# Minibinder design against bacterial protoporphyrinogen IX dehydrogenase

The target is bacterial protoporphyrinogen IX dehydrogenase [quinone].

Target sequence: MSNILIVYSTVHGQTRKICDYMQEKLEAAGETVTLSALQDKPDLSAFDKVFIGASIRHGKHRPELYQYVAANKALLDTKPNGFFSVSLVARKPGKNTPETNMYMQAFLKQSEWQPKELEVFGGNLDYQYYGPMDRNIIRFIMWITKGPTDPHTKVEYTDWAKVDNYVERILSA

Starting binder: QDHEEKRRIVLRMLELIEKRLEERGVENEEALRKIRRILDRYRNGKPDDDPEDMLEFLLEYFQ

All structures here are computed, as is every judgment that a change strengthens, weakens or preserves binding.

## The binder's third helix and the target's His58 loop

The first step, Ile17Asp/Glu52Leu/Glu60Leu, is a large predicted loss and leaves the starting design as the reference. The variant has no reliable pose. Originally, binder Ile17 rests on target Ile137 and Phe140, Glu52 on target Thr145, and Glu60 hydrogen-bonds to the backbone of target Leu88 and Val89. Putting charge on a hydrophobic surface or removing those bonds could be costly, but no replacement can be singled out.

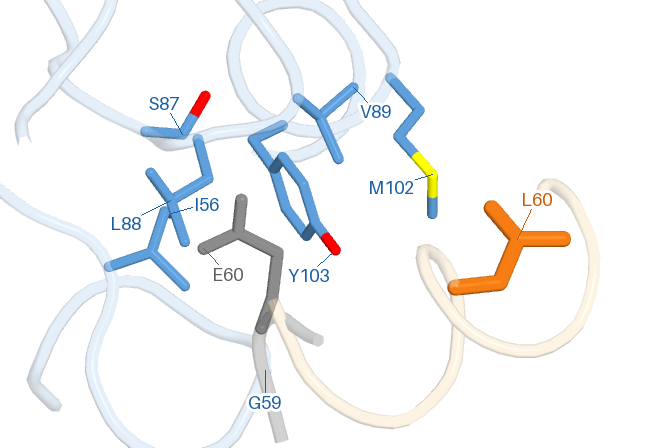
Glu60Leu, laid onto the earlier pose near target Ser87, Leu88 and Val89, with the old side chain gray, the new one orange and target residues blue. Dashes in these pictures mark polar contacts in a single prediction; the description keeps to bonds found in a majority of the models.

Glu60Gln alone is predicted to be harmless, and the reference stands. Glutamine keeps the main-chain bond to target Gly59 and most of the packing, but gives up target Val89 and the bonds to the Leu88 and Val89 backbone. A neutral polar side chain of similar shape apparently suffices.

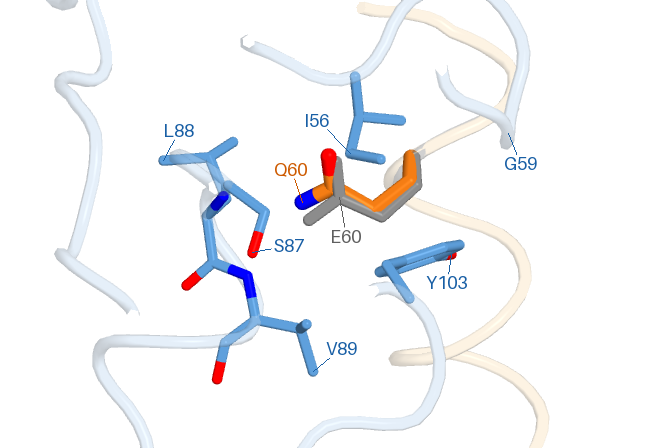
Glu60Gln among target Ile56, Gly59, Ser87, Leu88, Val89 and Tyr103.

Asn28Phe ranks better and becomes the reference. The asparagine, in a binder loop, has no lasting target contact, whereas phenylalanine lies against target His58, as neighboring binder Glu27 now does too. The ring plausibly extends the interface over the histidine.

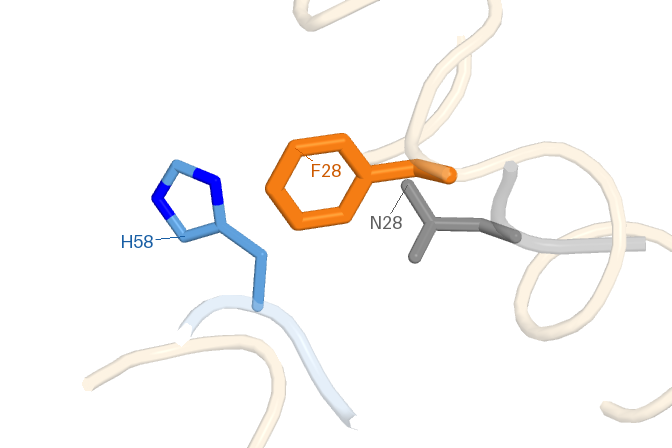
Asn28Phe beside target His58.

Arg24Lys/Tyr61Met underperforms in silico and is dropped. Lysine preserves the first helix's salt bridge to target Asp134. In the third helix, tyrosine covers target His58 and Gly59, while methionine reaches only His58. That makes position 61 the likelier cause, though this pair cannot establish it.

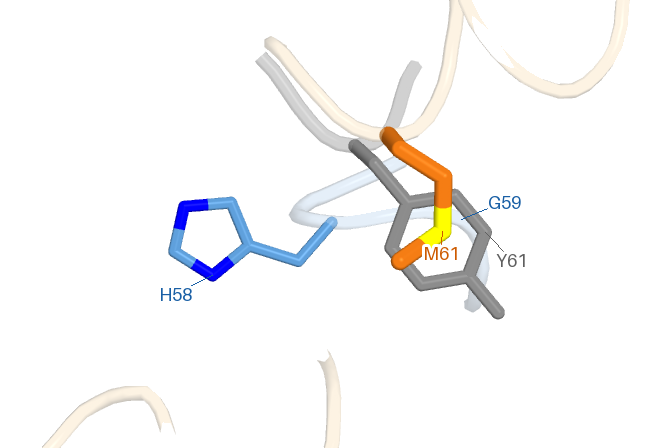
Tyr61Met beside target His58 and Gly59.

## The target's Phe140 helix and Leu88 region

Ile17Thr/Leu55Phe is a predicted gain, and both replacements are carried forward. Threonine keeps target Ile137 but lets go of Phe140. From the third helix, phenylalanine adds Phe140 to the Ile144 contact that leucine made, and binder Leu14 also meets Phe140. The two helices may now enclose that ring better, although the credit belongs to the pair.

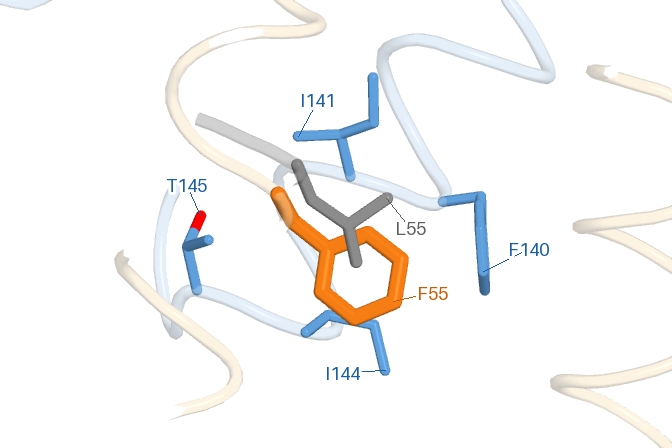
Leu55Phe with target Phe140, Ile141, Ile144 and Thr145.

With Leu58Tyr/Glu60Arg the design ranks far worse, so the reference holds. No dependable pose emerges. Binder Leu58 had rested on target Ile141, and Glu60 had accepted hydrogen bonds from the target backbone. Both new side chains are larger and arginine reverses the charge, so crowding or mismatched polarity could be responsible.

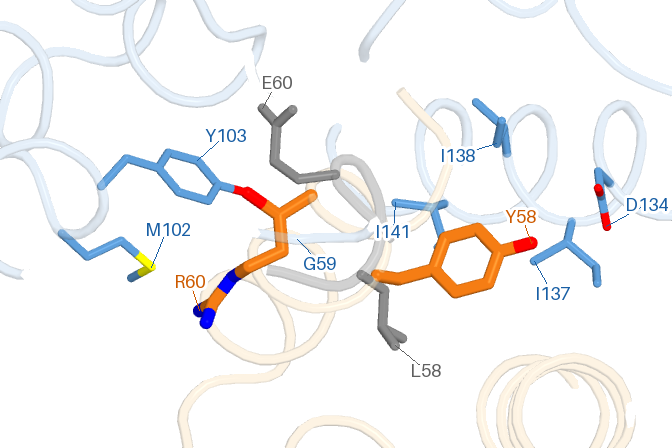
Glu60Arg and Leu58Tyr with target Gly59, Met102, Tyr103, Ile138 and Ile141.

Lys6Asn/Glu60Trp is predicted to be very harmful and is discarded. Asparagine loses the first helix's lysine contact with target Trp143. Tryptophan touches target Met102, but leaves Ser87 and Leu88 and forms neither bond to the Leu88 and Val89 backbone. Binder Gln63 also parts from target Tyr130. Since glutamine is tolerated without those backbone bonds, bulk may matter more, with position 6 possibly contributing.

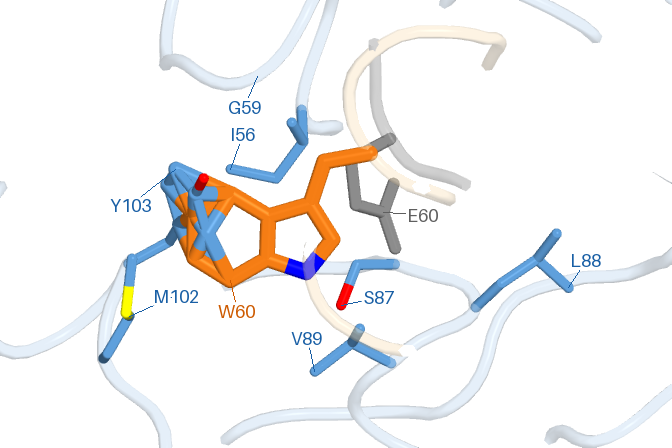
Glu60Trp among target Ser87, Leu88, Val89, Met102 and Tyr103.

A predicted loss follows from Arg20Thr/Phe28Ile, which is not kept. Binder Arg20 lies along target Met133 and Ile137 and pairs with Asp134, whereas the short, neutral threonine retains only Ile137. Isoleucine at 28 no longer holds target His58, and binder Glu27 loses its hydrogen bond there. Either site could account for the decline.

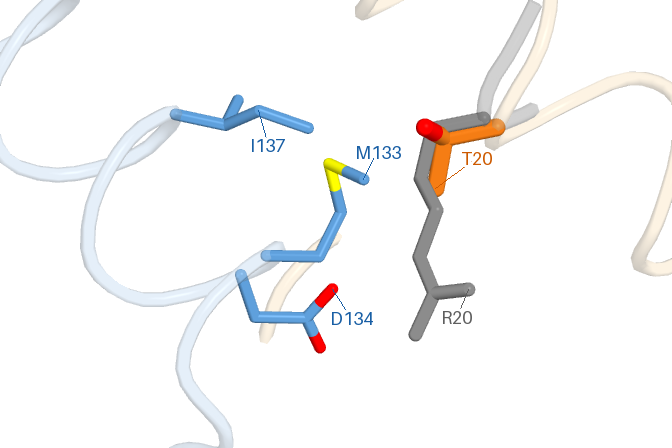
Arg20Thr with target Met133, Asp134 and Ile137.

Phe55Ile ranks level with the reference, which keeps phenylalanine. Isoleucine maintains contact with target Phe140 and Ile144 and adds Ile141. This patch seems to need hydrophobic coverage, with or without an aromatic ring.

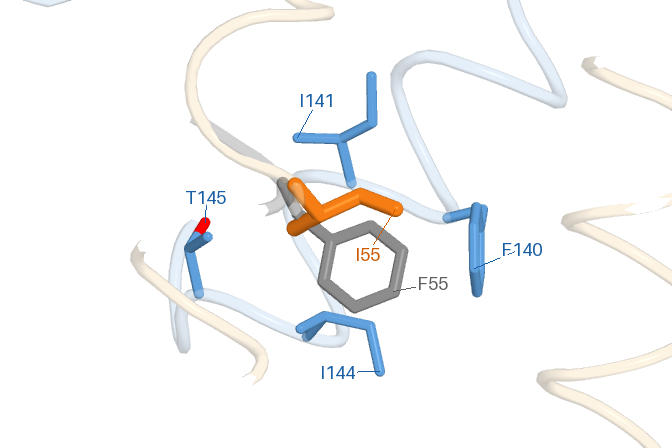
Phe55Ile with target Phe140, Ile141, Ile144 and Thr145.

His3Glu/Val10Ile/Lys46Ala makes no appreciable predicted difference and is not adopted. Binder positions 3 and 46 stay clear of the target before and after. At position 10, isoleucine keeps target Phe140 but trades Trp143 for Ile144, while binder Phe55 slips off Phe140. Packing appears to be redistributed without net benefit.

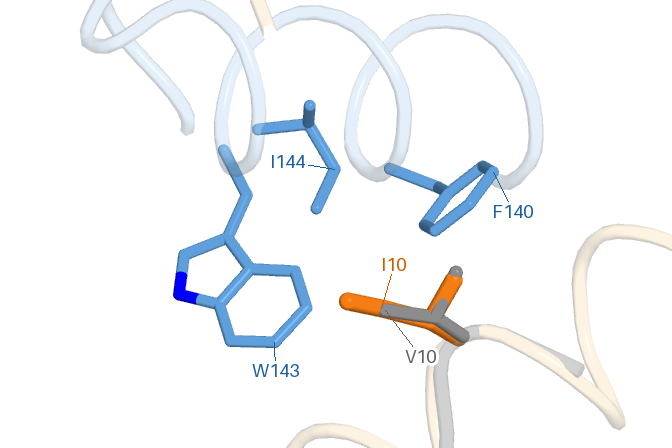
Val10Ile with target Phe140, Trp143 and Ile144.

## Charged positions and the third helix

Arg24Lys/Phe57Glu outperforms the reference in silico and replaces it. Lysine again maintains the salt bridge with target Asp134. Binder Phe57 only grazes target Tyr103, whereas glutamate settles against Met102, and binder Phe55 gains target Ile141. Trading an underused hydrophobic ring for a polar group may help, but the two replacements are not separated.

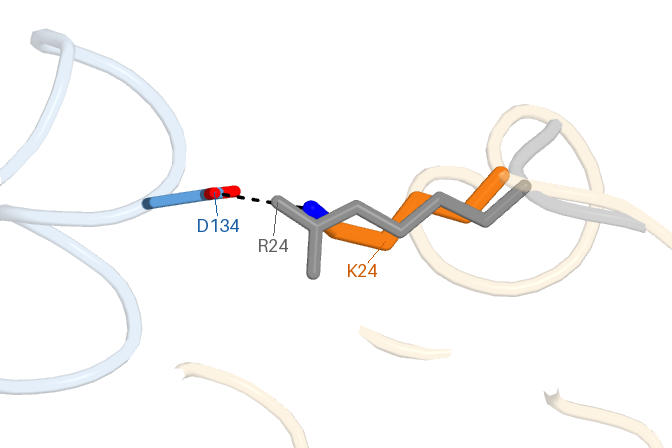
Arg24Lys beside target Asp134.

Ile9His/Asp53Thr/Leu59Lys ranks much worse and is set aside. Histidine still touches target Trp143, as isoleucine did, but threonine forfeits the aspartate's salt bridge to target Lys95. Binder Leu59 sits among target Leu88, Ile138, Ile141 and Met142. Lysine loses the first two and, despite a hydrogen bond to target Thr145, brings positive charge close to Arg91. Poorer hydrophobic packing and less favorable electrostatics probably combine.

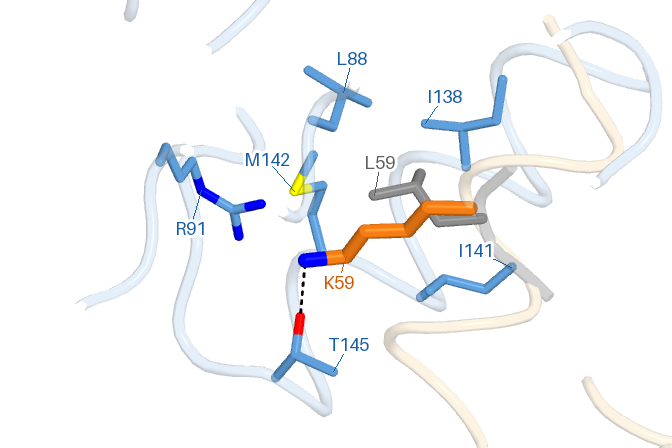
Leu59Lys among target Leu88, Arg91, Ile138, Ile141, Met142 and Thr145.

On its own, Tyr61Met is predicted to be harmful, so tyrosine stays. Methionine scarcely reaches target His58 and Gly59, and binder Glu60 loses target Val89. In this background, the broad ring seems to cover the loop better than a flexible chain.

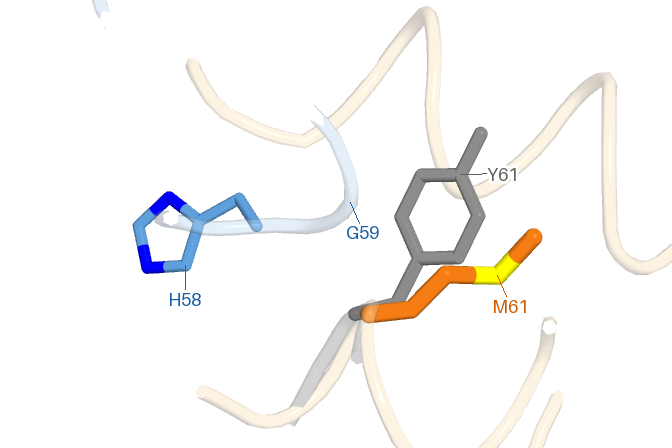
Tyr61Met alone, next to target His58 and Gly59.

## Around target Trp143 and His58

Val10Ile/Ile35Ala/Asp40Ser is predicted to be helpful and gives a new reference. This time isoleucine keeps both of valine's partners, target Phe140 and Trp143, and adds Ile144. Binder Glu52 switches its salt bridge from target Lys92 to Lys146, and binder Phe62 gains target Ile141. Positions 35 and 40, in the second helix, make no steady target contact in either form. They may still act indirectly, since Val10Ile brought no gain in its earlier combination.

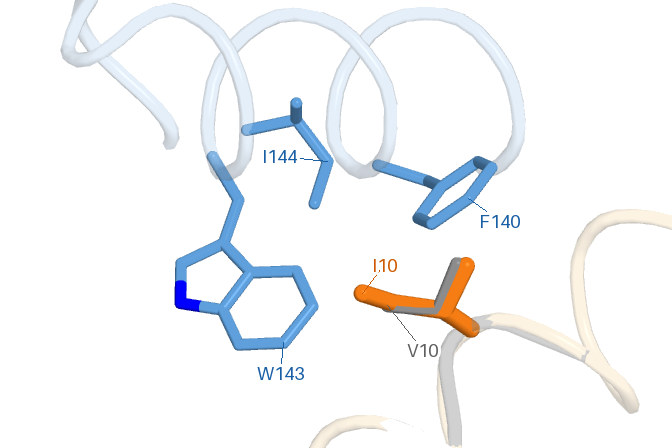
Val10Ile against target Phe140, Trp143 and Ile144.

Lys6Glu/Lys24Glu underperforms in silico, leaving the reference in place. Position 6 still leans on target Trp143, but position 24 loses its salt bridge to target Asp134 and makes no other stable contact. Reversing the charge opposite that aspartate is the more evident explanation, though it is not isolated.

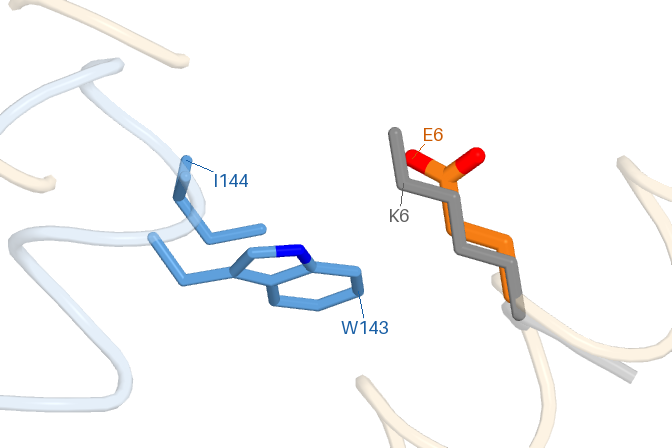
Lys6Glu near target Trp143 and Ile144.

Lys34Leu/Tyr61Met ranks about the same as the reference and is not taken up. Position 34, in the binder's second helix, is off the interface with either residue. Methionine keeps target His58 but loses Gly59, and binder Phe62 loses target Ile141. The contacts do not explain why methionine is tolerated here.

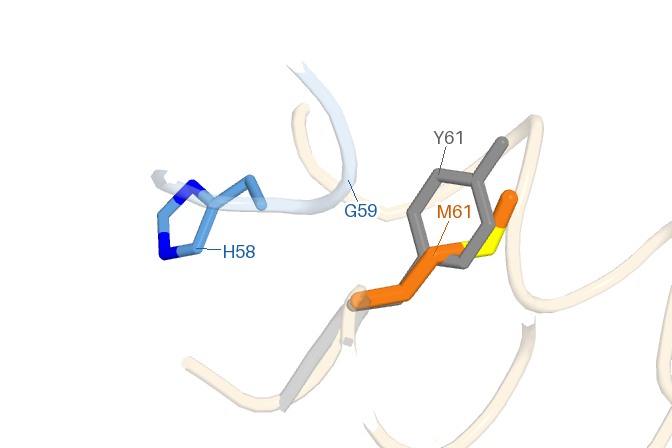
Tyr61Met near target His58 and Gly59.

## The interface as a whole

The best design carries Val10Ile/Ile17Thr/Arg24Lys/Asn28Phe/Ile35Ala/Asp40Ser/Leu55Phe/Phe57Glu. It ranks far better than the start, and its interface is predicted with confidence.

Final binder: QDHEEKRRIILRMLELTEKRLEEKGVEFEEALRKARRILSRYRNGKPDDDPEDMFEELLEYFQ

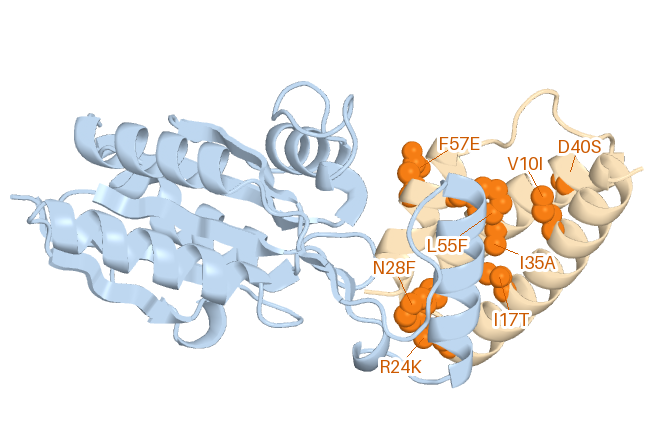
The final complex, with the target pale blue, the binder pale orange and side chains that differ from the start as orange spheres.

The predictions favor hydrophobic coverage of the target helix running from Ile137 to Ile144. Binder Ile9, Ile10, Met13 and Leu14 supply it from the first helix, and Phe55, Leu58, Leu59 and Phe62 from the third. Isoleucine serves as well as phenylalanine at 55, and threonine is accommodated at 17. At target His58, the models prefer aromatic rings at binder positions 28 and 61. The gain from Phe28 is seen in isolation, while the preference for Tyr61 varies with the surrounding sequence.

Around this core, the predictions favor complementary charge. Binder Arg20 and a lysine or arginine at 24 face target Asp134, while binder Glu52, Asp53 and Glu56 pair with target Lys146, Lys95, and Arg91 and Lys92, respectively. Position 60 is best kept as glutamate or glutamine, since every variant with leucine, arginine or tryptophan there ranks far worse. The models also argue against lysine at 59, an acid at 24, and shortening Arg20. Each of these warnings comes from combined replacements, so none is tied to one position with certainty.